The target was the flagellar secretion chaperone FliS from a Bacillota bacterium.

Target sequence: MKMMPNPYAQYRQTQVQTAAPEQLIVMLYDGVIKFGLKAKECIANRDMAGANAALIRVQDIISELQLSINDEAGEIAQQLRSLYDYFYRRALDANLAKDVAIIDEIVNMVRDLRSTWVEAIMLARRQAGAADGNC

Starting minibinder sequence: SERLRQIAEQAEPGIRLLRRLGIIDDSQFRRLDRRLEEAFRLIDAGAPDRVIERVLERFFREAREAVR

Folding the sequences together gives this model.
């Protein structure tokens, strides 16, 4: 995880990263975390139907993230697509096995991405704010 | 304020997506939609960018709270 490339550091080079607003991406990540944690709670309570429903939500959100990728962003788009495909496959594995360790893997990686995304948004606002004034 | 209009215009389908995915419920969606309507009214009335920015910041803050 600490050796994983930071794909969001390259967003500024390609100008337009995704079709969705930057804050929507953060909120989709929050959705993944929310339903991942709900799935863990359901498994701990032996509510396997609830766990299944929550992990299907995780899969649906990851599918929307995949659809949000702007292919015109070049190499960064390909890196995000590969990463989101990995998340989708791991969510399937977690749901089939009801394996909280896999859920933790997904949630932790998404938290790291969310943090990076927030930092990128803040940096972009500072650079635009220098031109337009911000706050 | 064309940038602020673009942000608001992109946010509208965004909250519909959050609702469709179950990340927010109908009550949360309607509250957020009303905040966007307020932002559009201010944009159309020619309000200063600073006023429009405050409404949009409130909208995004409320959206992040709704998602949690």
């Amino acid at each position: 995880m600490k050796m994983m490339p930071n794909p969001y550091a390259q967003y500024r080079q390609t100008q337009v990263q995704t079709a969705a607003p930057e804050q929507l991406i953060v909120m989709l990540y929050d959705g993944v975390i929310k339903f991942g944690l709900k799935a863990k709670e359901c498994i701990a309570n032996r509510d396997m139907a609830g766990a299944n429903a929550a992990l299907i939500r995780v899969q649906d959100i990851i599918s929307e993230l995949q659809l949000s990728i702007n292919d015109e962003a070049g190499e960064i788009a390909q890196q995000l697509r590969s990463l989101y495909d990995y998340f989708y496959r791991r969510a399937l594995d977690a749901n089939l096995a009801k394996d909280v360790a896999i859920i933790d893997e997904i949630v932790n990686m998404v938290r790291d991405l969310r943090s990076t995304w927030v930092e990128a948004i803040m940096l972009a606002r500072r650079q635009a704010g220098a031109a337009d004034g911000n706050c | 304020s064309e940038r602020l209009r673009q942000i608001a215009e992109q946010a509208e389908p965004g909250i519909r997506l959050l609702r469709r995915l179950g990340i927010i419920d109908d009550s949360q969606f309607r509250r957020l939609d009303r905040r966007l309507e307020e932002a559009f009214r201010l944009i159309d009335a020619g309000a200063p960018d600073r006023v429009i920015e405050r409404v949009l910041e409130r909208f995004f803050r409320e959206a992040r709270e709704a998602v949690r």

All structures and effects on binding described here were predicted by computation, and none was measured.

The first variant combined E53P, F60I and R68V. Of the three original residues, only F60 in helix 3 had a steady partner, target Q23. The variant was inferior by the score, so the starting sequence remained the working design. I60 had lost Q23 and only grazed target M27. That loss may have mattered, as may a proline within helix 3.

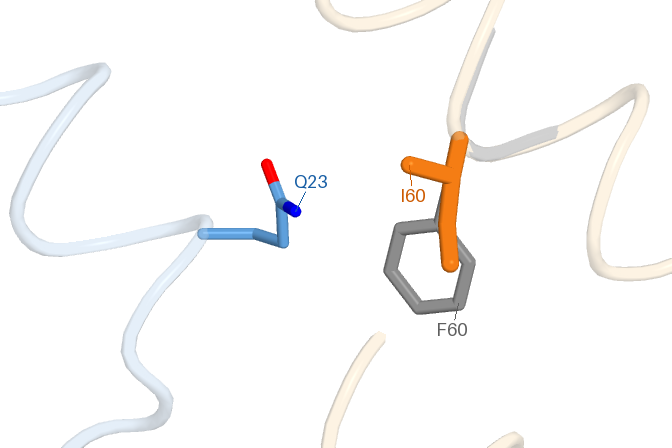
F60I is shown near target Q23 with the old binder laid onto the new pose, the old side chain gray, the new one orange and the target's residues blue. Only one of the repeated predictions is pictured each time, with dashes for its possible hydrogen bonds; the text follows the consensus of the predictions, so the two can differ.

F59Y added a hydroxyl group to a helix 3 residue that had no lasting contact with the target. The modelled interaction was essentially unchanged, and the substitution was not kept. Y59 found no partner either, which probably explained the indifference.

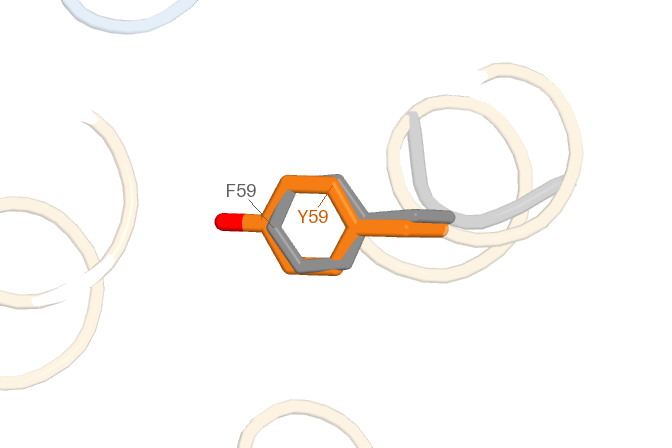
F59Y is shown with no target residue close enough to be drawn.

L18F, F60Y and V67Q were made together. Binder L18 had rested against target L24 and M27, F60 against target Q23, and V67 against target M27 and D30. By the model, this variant was far less likely to bind. It could not be placed reliably on FliS. Crowding by the new ring at position 18 was one possible cause among the three changes.

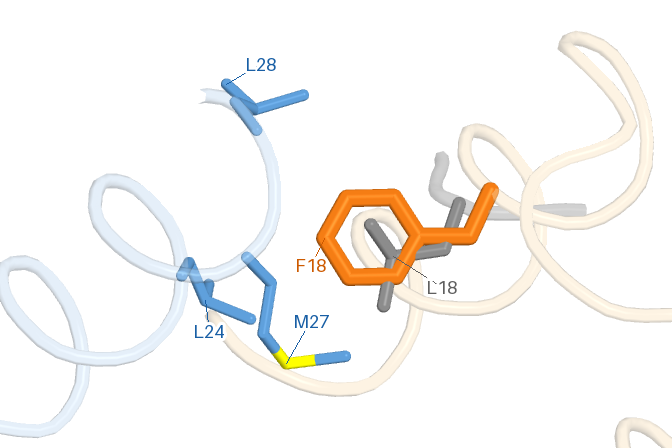
L18F is shown beside target L24, M27 and L28.

L21I altered a helix 1 leucine that lay against target D60, I61 and E64 and made a backbone hydrogen bond to target R57. The modelled interaction became much weaker, with no dependable binding geometry. Isoleucine has the same atoms as leucine but branches closer to the backbone, so this site appeared to depend on shape as well as hydrophobicity.

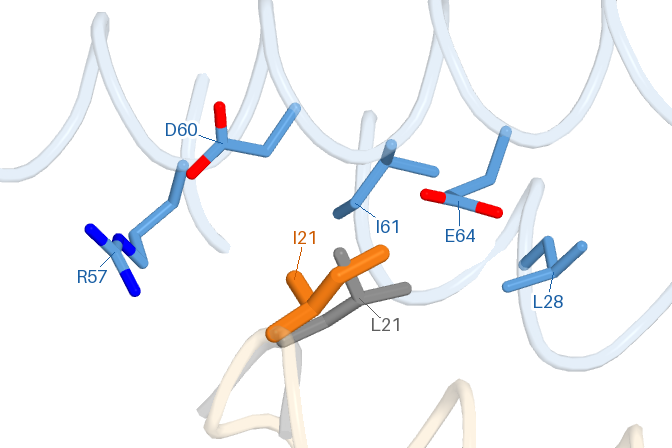
L21I is shown among target L28, R57, D60, I61 and E64.

The next variant paired R3L with L18V. Binder R3 had only brushed target D132, whereas L18 touched target L24 and M27. The result was far inferior by the score. L3 lay at the edge of target Q15, and V18 kept M27 but lost L24. Valine was probably too short to span this hydrophobic patch, although losing the arginine could also have contributed.

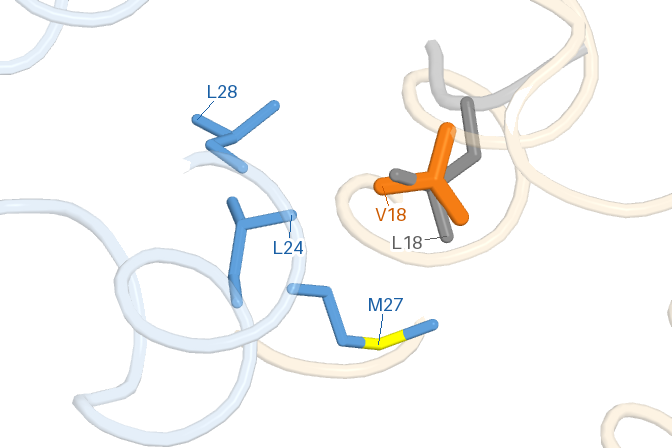
L18V is shown with target L24, M27 and L28.

R3Y and L17P replaced the same lightly engaged arginine and a leucine that contacted target L28 and E64. Binding became much less likely, by the model, and the binder's position was uncertain. Proline lacks the amide hydrogen needed for helical hydrogen bonding, so it plausibly distorted helix 1, though its effect was not isolated.

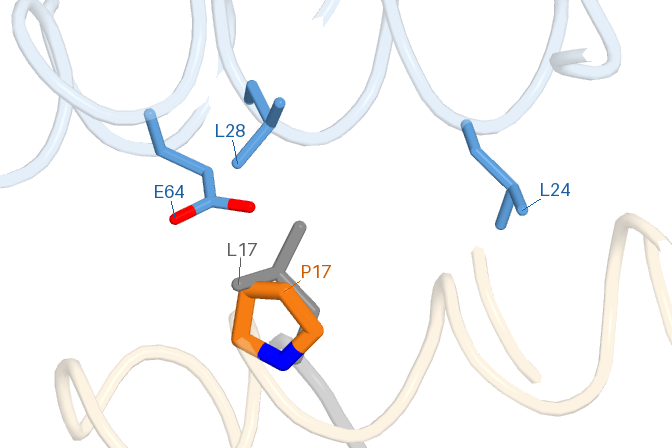
L17P is shown near target L24, L28 and E64.

L17F changed that leucine again, this time alongside I23N. Binder I23, in the loop after helix 1, had nestled against target L28, G31 and I61, with a backbone hydrogen bond to target K34. The modelled interaction weakened sharply, and no trustworthy complex emerged. A polar amide may have suited the nonpolar patch poorly, or the phenylalanine may have been too bulky.

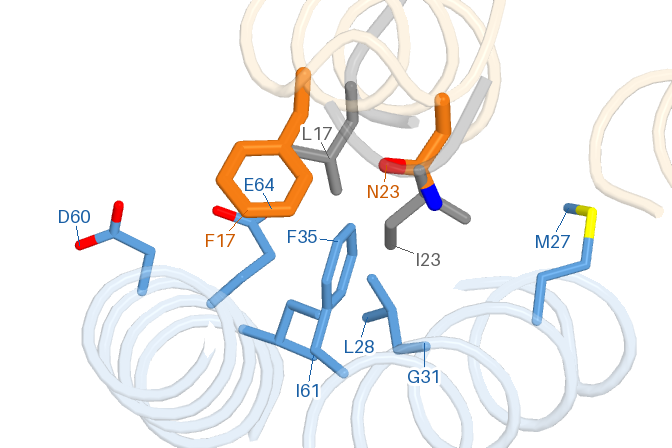
I23N and L17F are shown with target M27, L28, G31, F35, D60, I61 and E64.

Another variant carried G14A, I23L and A63I. Besides the loop contacts of I23, these involved a faint touch between binder G14 and target L24, and the contact of binder A63 with target M27. The score rated it far inferior. Its placement was too doubtful to reveal new contacts, but enlarging two small residues while reshaping a third could have prevented a close approach.

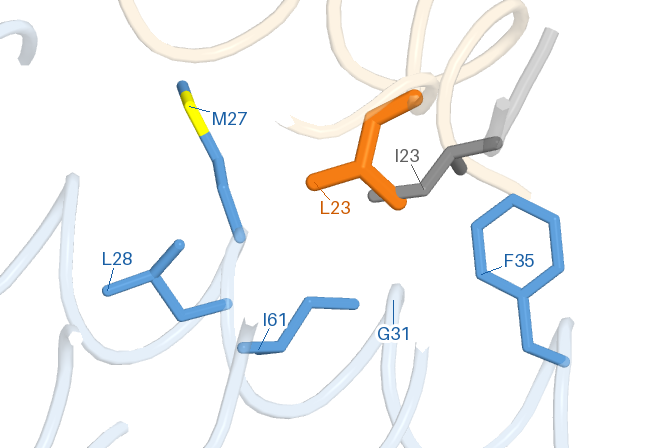
I23L is shown among target M27, L28, G31, F35 and I61.

R64H replaced a helix 3 arginine that was hydrogen-bonded to target Q23. The modelled interaction grew stronger, and this variant became the working design. H64 preserved the hydrogen bond and also lay against target V26 and M27. The compact ring probably helped by offering both a polar nitrogen and a flat face for nonpolar neighbors.

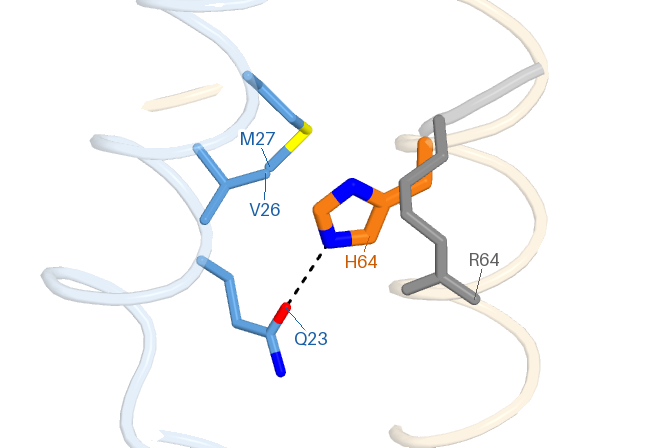
R64H is shown beside target Q23, V26 and M27.

E57D and V67A shortened two side chains in helix 3. Binder E57 had no regular partner, while V67 touched target M27 and D30. By the model, the variant was more likely to bind, and both substitutions were carried forward. D57 made no steady contact. A67 retained M27, lost D30 and gained a backbone hydrogen bond to target K34. The smaller side chain may have let the helix end approach the lysine, but neither substitution could be credited alone.

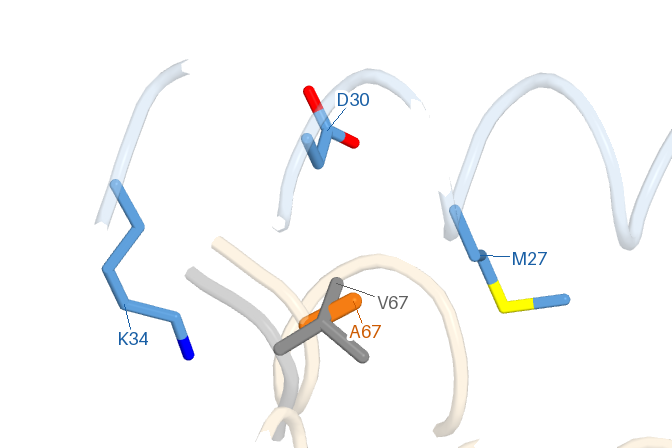
V67A is shown with target M27, D30 and K34.

L21F and A63P altered the leucine lying against target D60, I61 and E64 and the alanine next to target M27. The pair proved far inferior to the working design by the score, and gave no credible docking arrangement. A poor fit for the ring would have agreed with the shape sensitivity seen in L21I, while proline could also have disrupted helix 3.

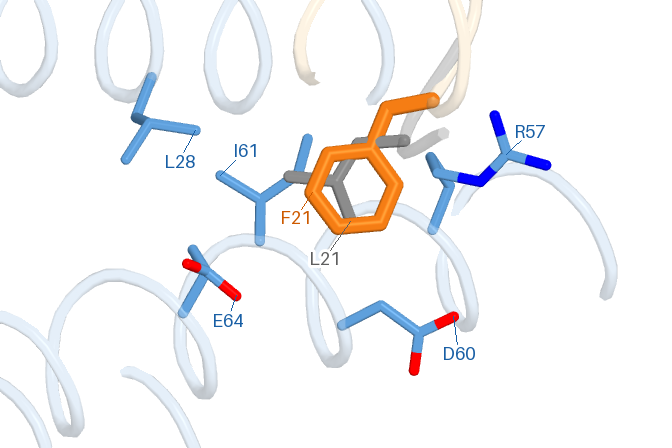
L21F is shown among target L28, R57, D60, I61 and E64.

F60L removed an aromatic ring that now contacted target A20 and Q23. The variant was about as likely to bind, by the model, and the working design kept F60. L60 maintained the Q23 contact without A20, suggesting that a ring was not essential here.

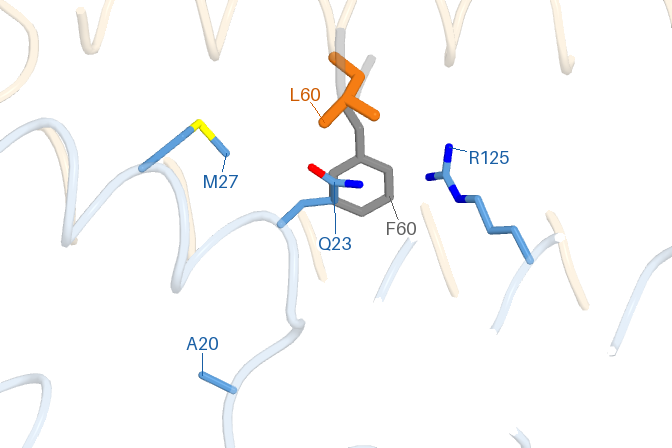
F60L is shown near target A20, Q23, M27 and R125.

Q10P was combined with I23L. Binder Q10 had leaned on target P21, and I23 still occupied the patch formed by target L28, G31 and I61. The modelled interaction became far weaker, with no well-defined bound position. Proline in helix 1 was a plausible cause. So was leucine at position 23, which had now appeared in two poor variants, though never alone.

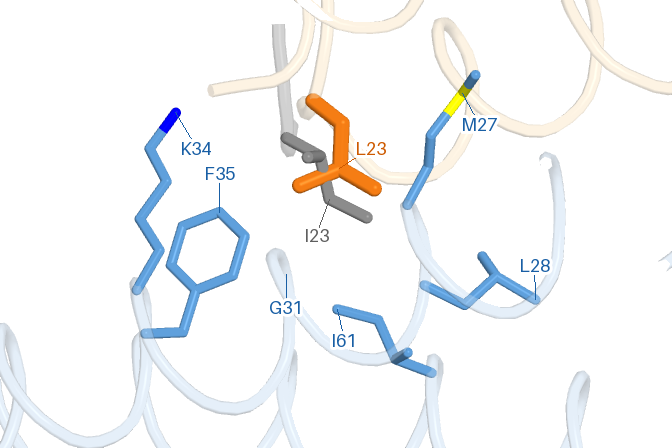
I23L is shown with target M27, L28, G31, K34, F35 and I61.

Q10L and I23Y changed the same two residues, starting from the same contacts. This variant was much less likely to bind, by the model, and its orientation on FliS was unresolved. Tyrosine may have been too large for the space that isoleucine filled, although an effect of Q10L could not be excluded.

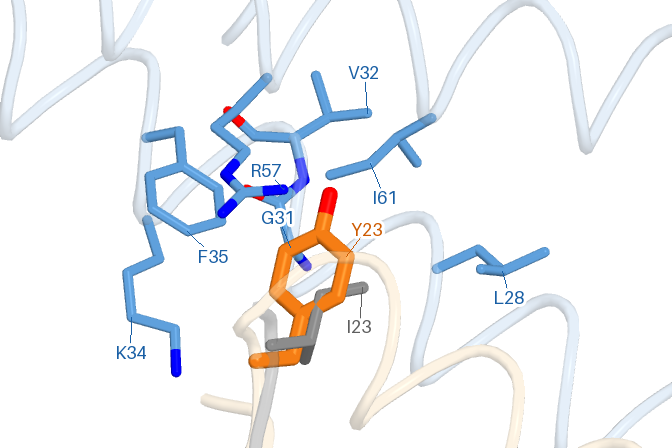
I23Y is shown near target L28, G31, V32, K34, F35, R57 and I61, with the variant laid onto the earlier design's pose.

P13A, G22Y and Q28E were introduced together. Binder P13 in helix 1 and Q28 in helix 2 had no persistent target contacts, and G22 in the loop only skimmed target F35 and R57. The variant was superior by the score and became the working design. Y22 rested against target R57, while A13 and E28 remained unengaged. An aromatic ring can pair favorably with arginine, but replacing proline with alanine may also have steadied helix 1, so the source of the gain remained open.

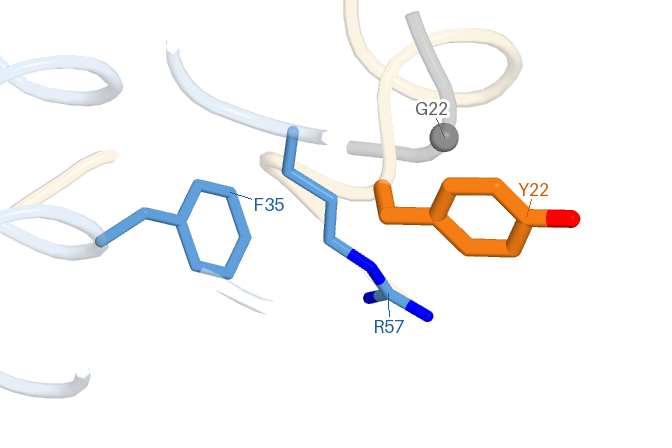
G22Y is shown beside target F35 and R57.

D57A removed a binder carboxylate that by now made glancing contact with target R12 and V16. The modelled interaction weakened, and D57 was retained. A57 had no consistent partner. Lost attraction to the positive charge of R12 was a possible reason, though such faint contacts did not fully explain the result.

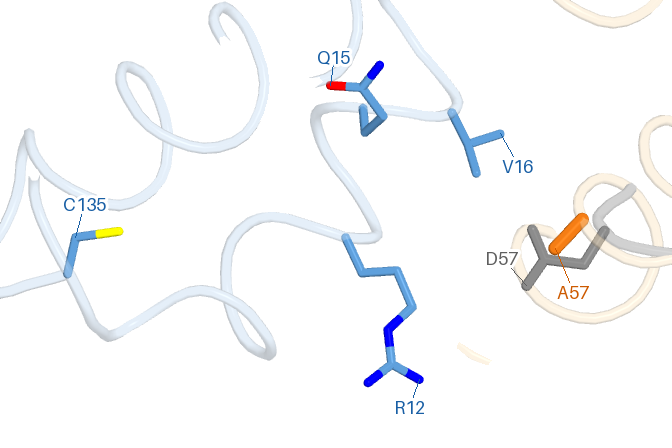
D57A is shown near target R12, Q15, V16 and C135.

R61Q neutralized a helix 3 arginine with no stable target contact. By the score, the variant was level with the working design, and it was not adopted. Q61 was likewise unengaged, so this charge appeared to matter little.

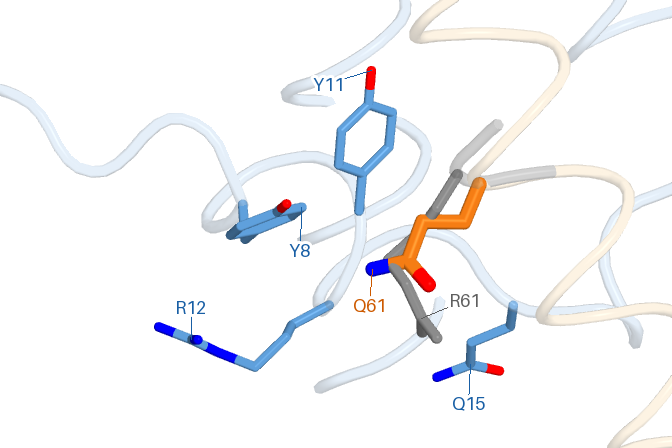
R61Q is shown with target Y8, Y11, R12 and Q15.

The best design overall carried P13A, G22Y, Q28E, E57D, R64H and V67A. By the model, it was far more likely to bind than the starting design, and its interface was predicted with confidence.

Final minibinder sequence: SERLRQIAEQAEAGIRLLRRLYIIDDSEFRRLDRRLEEAFRLIDAGAPDRVIERVLDRFFREAHEAAR

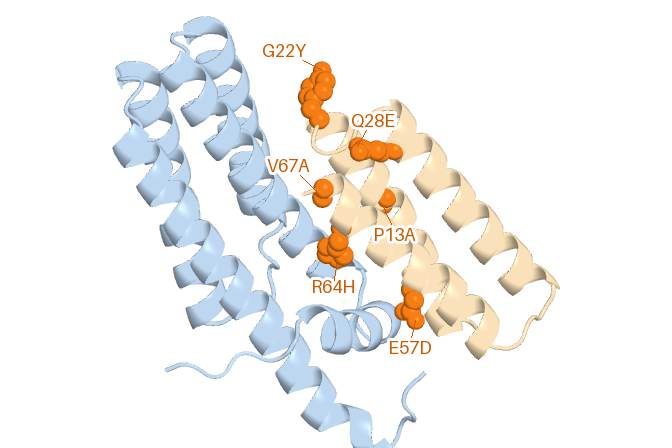
The whole final complex is shown with the target pale blue, the binder pale orange and the side chains that differ from the start as orange spheres.

The predictions favored a closely fitted set of aliphatic side chains on helix 1 and the following loop: binder L17 against target E64, L18 against target L24 and M27, L21 against target D60, I61 and E64, and I23 against target L28, G31 and I61. The evidence was clearest for L21, the only one substituted alone. Around them, binder R20 formed a salt bridge with target E64, Y22 met target R57, Q10 met target P21, and R3 hydrogen-bonded to the backbone of target V16.

On helix 3, the predictions favored histidine at position 64, combining a hydrogen bond to target Q23 with contacts to target V26 and M27. Small alanines at binder positions 63 and 67 also adjoined M27, and the backbones of binder A67 and I23 both engaged target K34. Binder position 60 accepted phenylalanine or leucine, and position 57 did better with aspartate than alanine. The changes to avoid, judged mostly from combined substitutions, were new prolines within helices and departures in size, branching or polarity at binder positions 17, 18, 21 and 23.